# Nanobody substitutions against a Marinomonas HPt domain

A lysine, with a long nonpolar stem and a charged tip, borders a hydrophobic patch on the helices of the target, an HPt domain-containing protein from Marinomonas. The binder is a 126-residue nanobody. All structures and binding outcomes here are computed predictions, and none has been measured experimentally.

Target sequence: MFEVKVFDNTDYESRLACNHDLMVLVAGEFIKEASGLLETLKAYMTNQDWQNVALVVHRLKGAGLEVSGHRFCRLIDEVEVLVERHKIDALPKHLTVLLDEFETLVLALNQEILR

Starting nanobody: EVQLVESGGGLVQPGGSLRLSCAASGRTFSWYSMAWFRQAPGQEREFVAGISPSGRITLYADSVRGRFTNSRDNSKNTLYLQMNSLRAEDTAVYYCAASSRLGLGKLYLESNYDYWGQGTLVTVSS

Modelled complex:
């Protein structure tokens, strides 16, 4: 059974050489950075600034990969496709789902890494 | 900008029920985490219930868990608090709040909420 995990702890630990202090640092920086990017994303969508929406979405994917947040990144991929195809009417609902997934990822990091 | 207006408060006997509503105006209600807070006379405002943008994640203060249900209808831009088995200590002004801030993992923190309604009074009394 292969499911996309909220957070791939094994991959995260391996990439950071089992260094727990670094894993804590990177997770903390992710939460701060991604929170800010998501707030910025809301503003750009509200102002219909689709070029900057695309840039922020790309940065969000990079941040999500750093913490092995693969489920979050999959949803970001869906948003990227909608922006590329100019499917503007679908974006607000996809952002709602992405925001919920971000909170789920934060909870997982708090439980498994940041305790 | 988000504007929030609470309604449904009133006088009710102990053991009774009330349903509070919070009507939101604004472009993207479904992008906000929402919460209910309450403030009794002479007390600090306290967290009651929180809910994520989609409604999938909910959190309750221990004092209300099992008696209150927080829900939202994003198609109607409305947040609800169903309050059952009301007690005298539930007497308070109830506030609806919205947060544009994310990744805080702490829906219970008052400082995370940017927009507030004016409040609706609930009185639980014989």
């Amino acid at each position: 059974m292969f499911e996309v995990k909220v957070f791939d702890n094994t991959d995260y630990e391996s990439r950071l050489a089992c260094n727990h202090d670094l894993m804590v640092l990177v997770a903390g920086e992710f939460i701060k950075e991604a929170s800010g990017l998501l707030e910025t994303l809301k503003a750009y969508m509200t102002n219909q600034d689709w070029q900057n929406v695309a840039l922020v979405v790309h940065r969000l994917k990079g941040a999500g990969l750093e913490v092995s947040g693969h489920r979050f990144c999959r949803l970001i991929d869906e948003v990227e496709v909608l922006v590329e195809r100019h499917k503007i009417d679908a974006l607000p609902k996809h952002l709602t789902v992405l925001l919920d997934e971000f909170e789920t990822l934060v909870l997982a990091l708090n439980q498994e890494i940041l305790r | 900008e988000v504007q929030l207006v609470e309604s449904g408060g009133g006088l009710v006997q102990p053991g009774g029920s009330l349903r509070l509503s919070c009507a939101a105006s604004g472009r993207t209600f479904s992008w906000y985490s929402m919460a209910w807070f309450r403030q009794a006379p002479g007390q600090e405002r306290e967290f009651v219930a929180g809910i994520s943008p989609s409604g999938r994640i909910t959190l309750y203060a221990d004092s209300v868990r099992g008696r209150f249900t927080n829900s939202r209808d994003n198609s109607k831009n409305t947040l609800y608090l169903q309050m059952n088995s009301l007690r005298a200590e539930d007497t308070a002004v109830y506030y609806c709040a919205a947060s544009s801030r994310l990744g805080l993992g702490k829906l219970y923190l008052e400082s995370n909420y940017d927009y507030w309604g004016q409040g609706t009074l609930v009185t639980v009394s014989s």

Numbering runs sequentially along each chain rather than by an antibody scheme. Each trial modifies the incumbent, the best design so far.

## Trial 1: W31F

W31F, in CDR1, ranks lower than the starting design. Binder Trp31 rests against target Lys42, Met45, Pro92, Leu95, Thr96 and Leu99, and hydrogen-bonds to the Pro92 backbone. Phenylalanine is smaller and lacks the ring NH, which may explain why the variant cannot be placed reliably.

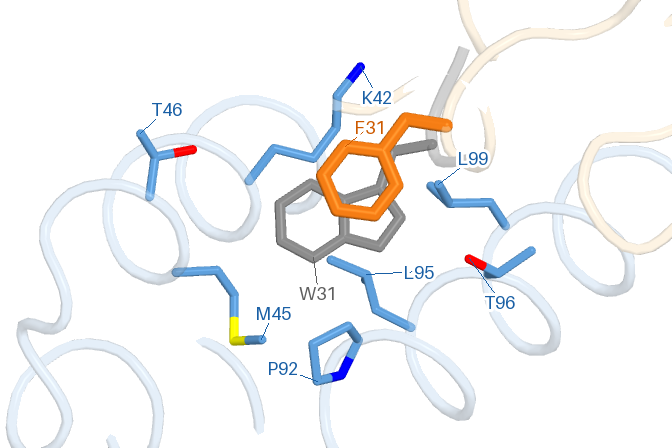
W31F near target Lys42, Met45 and Pro92, with the old side chain gray, the new one orange and target residues blue. Throughout, dashed lines are the polar contacts of just the one model drawn; the text goes by what most predictions agree on, which may be fewer bonds.

## Trial 2: W31L and D114A

With W31L and D114A, computed binding goes down. Binder Asp114, in CDR3, has no lasting target contact, so losing the broad tryptophan ring is the likelier cause, though neither substitution is isolated.

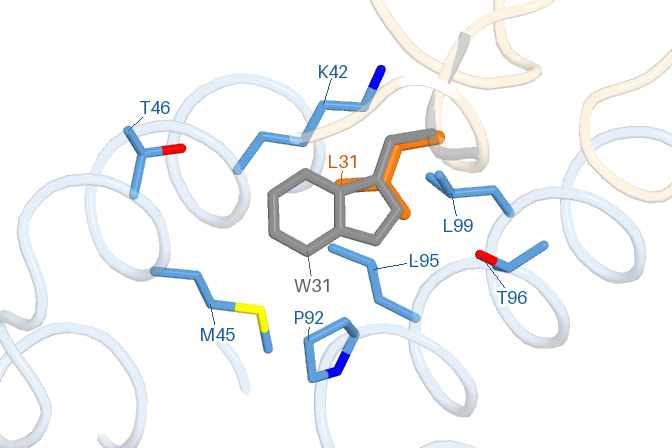
W31L laid onto the earlier pose, near target Met45, Leu95 and Leu99.

## Trial 3: W31L and S52G

Pairing W31L with S52G is predicted to be deleterious. Besides the tryptophan ring, the binder gives up the CDR2 hydroxyl that bonds to target Asp100. Either loss could account for the uncertain docking.

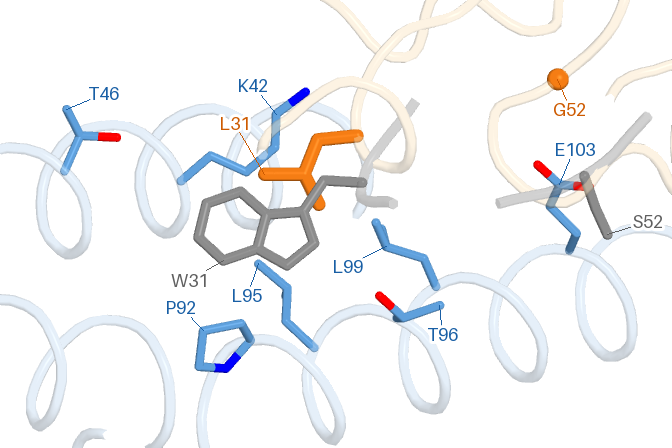
W31L and S52G with target Lys42, Leu99 and Glu103.

## Trial 4: S52F

S52F weakens the modelled interaction. Phenylalanine cannot reproduce the serine's hydrogen bond to target Asp100 and may crowd this polar spot. No dependable binding geometry emerges.

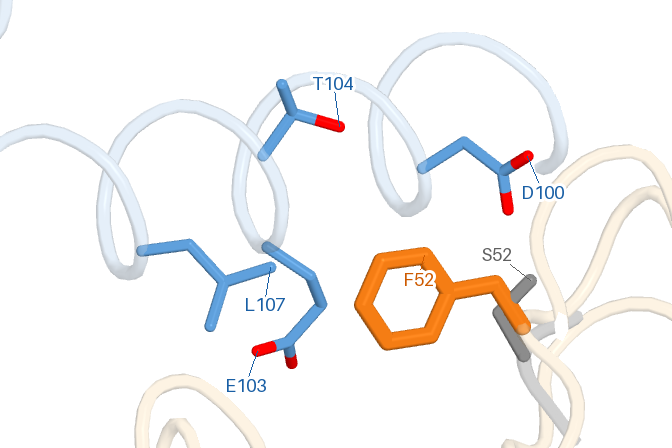
S52F near target Asp100, Glu103 and Thr104.

## Trial 5: S52D

The S52D variant is less likely to bind, by the model. Its placement is unresolved, but a carboxylate replacing the hydroxyl plausibly repels target Asp100.

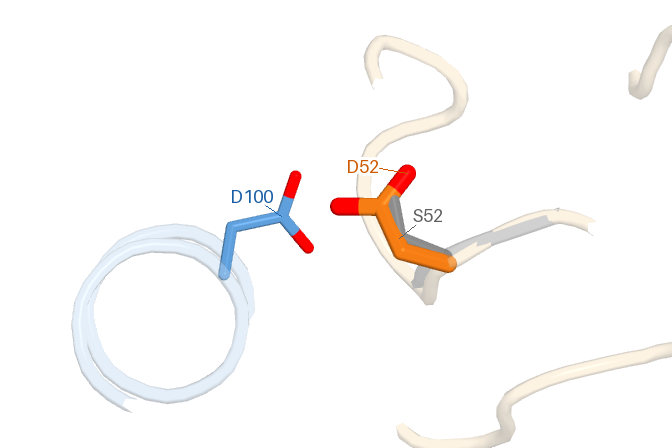
S52D laid onto the earlier pose, beside target Asp100.

## Trial 6: W31V, P53K and S100Y

Together, W31V, P53K and S100Y rank lower. All alter contacting binder residues: Trp31 covers the hydrophobic patch, Pro53 meets target Leu99, and Ser100 has a backbone hydrogen bond to target Lys42. Their effects cannot be separated.

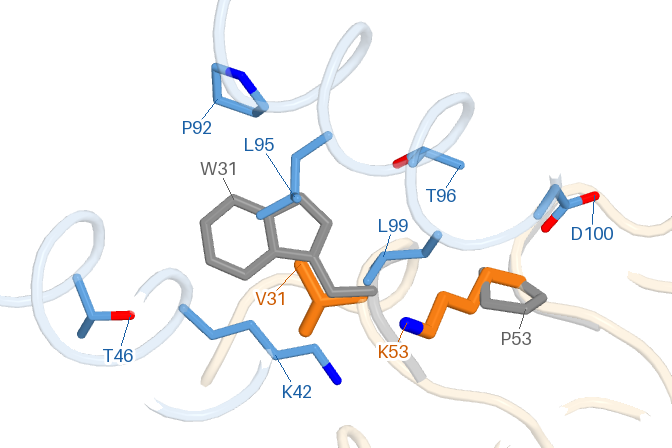
W31V and P53K laid onto the earlier pose, near target Lys42, Leu99 and Asp100.

## Trial 7: G103F and G105R

Computed binding falls with G103F and G105R, both in CDR3. Binder Gly103 bonds through its backbone to target Glu103, while binder Gly105 grazes target Glu103 and Val106. Either large side chain might disturb the loop. The starting design remains the incumbent.

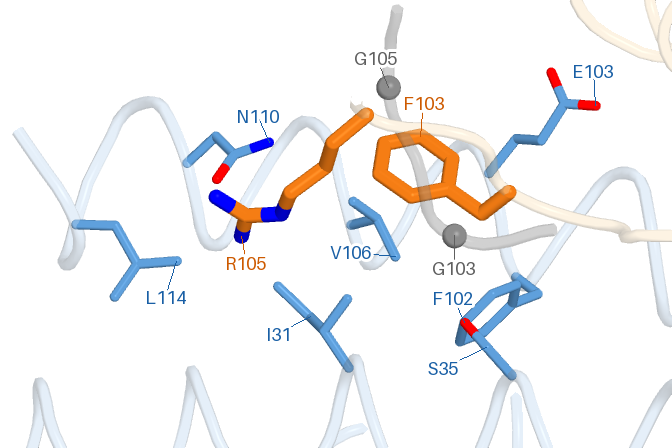
G103F and G105R with target Ile31, Phe102, Glu103 and Val106.

## Trial 8: R101A

R101A, in CDR3, ranks higher and becomes the incumbent. Arginine and alanine alike only brush target Glu39, and binder Ser100 loses its backbone bond to target Lys42. The contacts do not explain the gain.

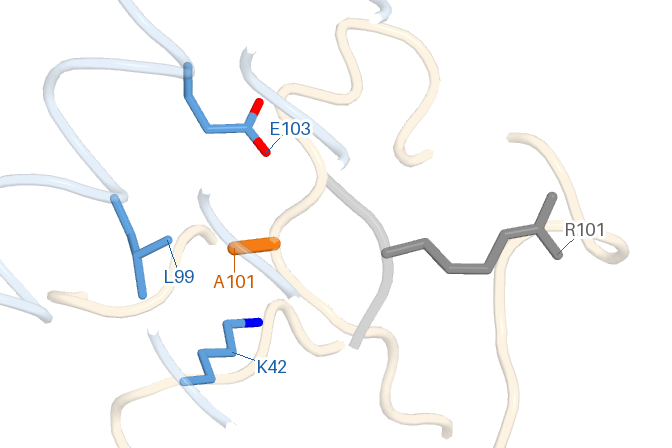
R101A with the old binder laid onto the new pose, near target Lys42, Leu99 and Glu103.

## Trial 9: W31I and L102Y

The modelled interaction gets much weaker with W31I and L102Y. Isoleucine cannot match the tryptophan's reach or its bond to target Pro92. Tyrosine may also fit poorly where binder Leu102 makes a backbone bond to target Ser35, but the complex is too uncertain to tell.

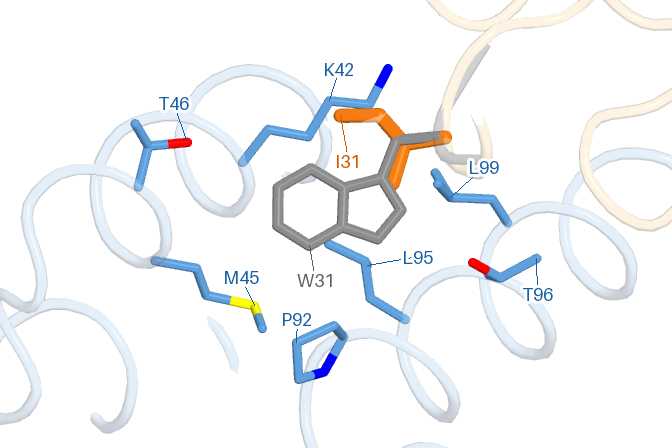
W31I laid onto the earlier pose, near target Met45, Pro92 and Leu95.

## Trial 10: G105S

G105S is predicted to be strongly deleterious. Binder Gly105 only skims target Glu103, Val106 and Leu107, and the variant has no trustworthy placement, so contacts leave this large drop unexplained.

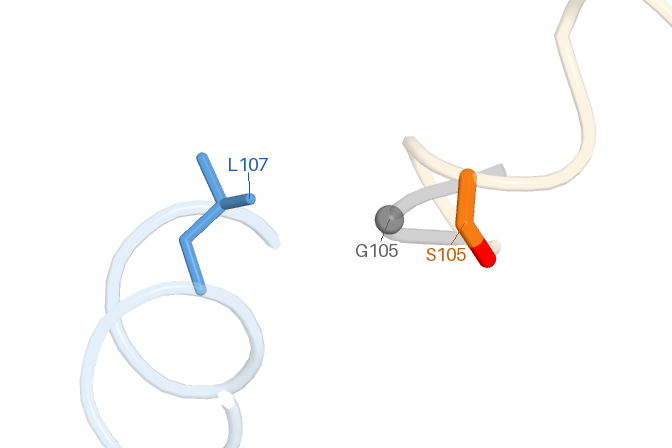
G105S beside target Leu107.

## Trial 11: S54H and G105D

Computed binding goes up with S54H and G105D, and both carry forward. In CDR2, serine's hydrogen bonds to target Asp100 give way to histidine's bonds to target Glu103 and the Thr96 backbone, with packing that extends to Leu99 and Asp100. Binder Asp105 makes no stable contact. The nanobody also shifts, bringing its Ser52 against target Glu103. Neither substitution can be credited alone.

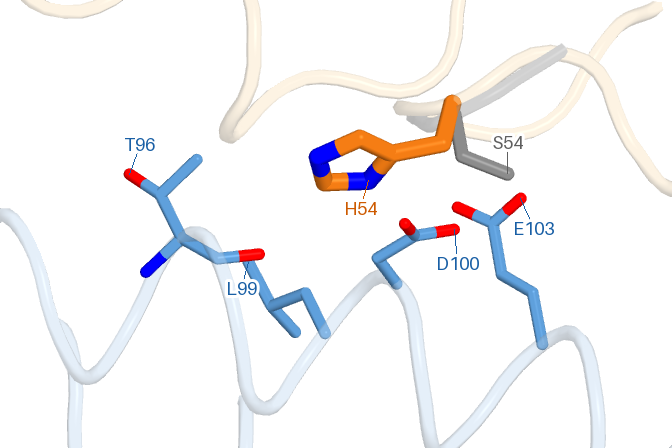
S54H with the old binder laid onto the new pose, near target Thr96, Leu99, Asp100 and Glu103.

## Trial 12: G103L

G103L strengthens the modelled interaction and is kept. Glycine hardly reaches target Ser35 and Glu39, whereas leucine lies against target Ile31, Lys32 and Ser35. Binder Leu102 gains packing against that serine too. Covering the target's isoleucine and lysine stem with a nonpolar side chain probably supplies the benefit.

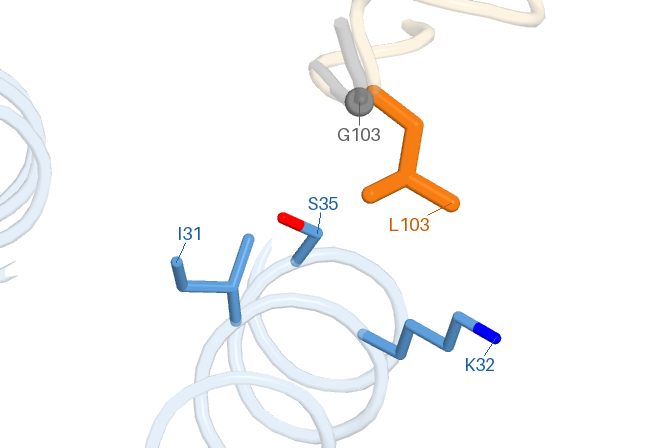
G103L with target Ile31, Lys32 and Ser35.

## Trial 13: S30P, A101P and L102V

The combination of S30P, A101P and L102V ranks far lower. In the incumbent, Ser30 hydrogen-bonds to target Thr96, and binder Leu102 nestles against target Ser35, Leu38 and Phe102. The lost hydroxyl, the shorter valine or proline's backbone constraints could each be responsible.

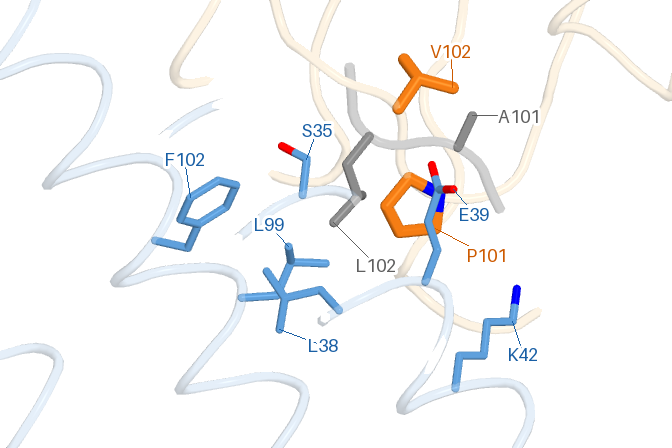
L102V and A101P near target Leu38, Glu39 and Phe102.

## Trial 14: H54S, R56K and S100F

With H54S, R56K and S100F, the design is more likely to bind, by the model, and becomes the incumbent. Restored binder Ser54 packs less widely than histidine but hydrogen-bonds to target Glu103. Binder Lys56 preserves arginine's salt bridge to target Asp100. Binder Phe100 keeps the backbone bond to target Lys42, present again in the preceding design, and adds packing there. A ring suits that lysine's stem and may offset packing lost elsewhere, but its contribution is not isolated.

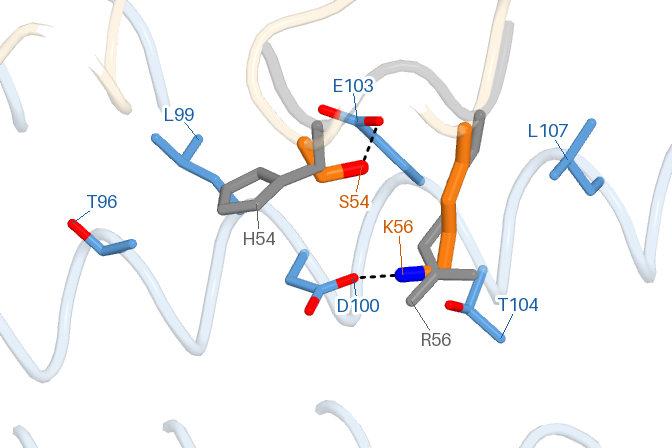
H54S and R56K near target Asp100, Glu103 and Thr104.

## Trial 15: S54D

Computed binding drops sharply with S54D. Binder Ser54 touches target Asp100 and bonds to target Glu103. An aspartate there would probably repel both, consistent with the variant's unsettled docking.

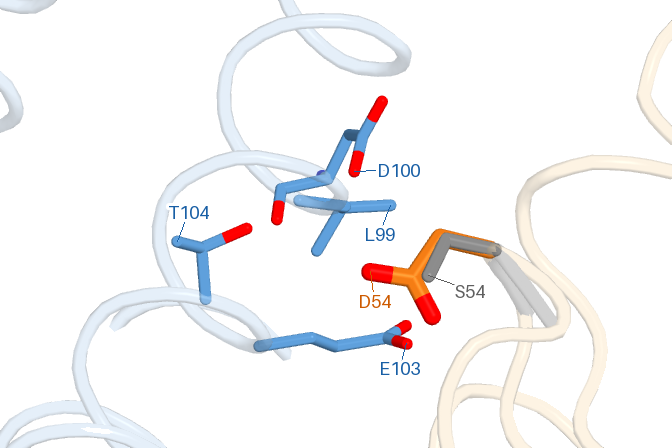
S54D laid onto the earlier pose, near target Asp100 and Glu103.

## Trial 16: S99T

S99T, in CDR3, is predicted to be beneficial and is retained. Neither residue contacts the target consistently. Elsewhere, binder Trp31 regains its bond to the target Pro92 backbone and binder Ser52 its packing against target Glu103, while binder Lys56 loses packing against target Thr104. The effect may be indirect, through loop shape.

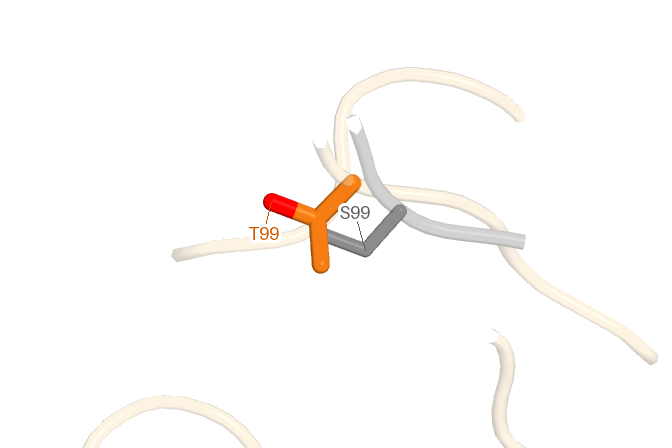
S99T, with no target residue close enough to draw.

## The resulting design

The overall best is the design from trial 16, which ranks far higher than the start and has a confidently predicted interface. It carries R56K, S99T, S100F, R101A, G103L and G105D.

Final nanobody: EVQLVESGGGLVQPGGSLRLSCAASGRTFSWYSMAWFRQAPGQEREFVAGISPSGKITLYADSVRGRFTNSRDNSKNTLYLQMNSLRAEDTAVYYCAATFALLLDKLYLESNYDYWGQGTLVTVSS

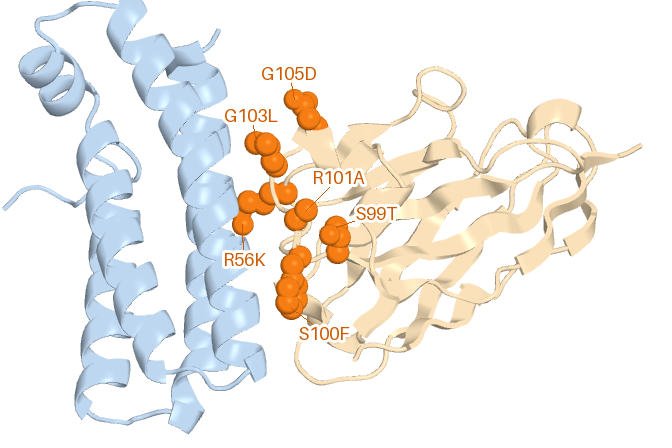
The final complex, with the target pale blue, the binder pale orange and side chains that differ from the start as orange spheres.

## What the target wants from a binder

The predictions favor tryptophan at binder position 31, spanning the patch around target Met45, Pro92, Leu95 and Leu99. Every variant replacing it ranks lower, although only phenylalanine is tested alone. They also favor nonpolar CDR3 side chains: Leu102 against target Leu38 and Phe102, binder Leu103 against target Ile31 and Lys32, and, less certainly, binder Phe100 against target Lys42. Binder Thr99 and Ala101 help with little or no direct contact.

Opposite target Asp100 and Glu103, the favored CDR2 has small hydrogen-bond donors at 52 and 54 and a positive charge at 56. By the model, the substitutions to avoid are aspartate at binder position 52 or 54, phenylalanine at 52 and, for reasons the contacts do not reveal, serine at 105.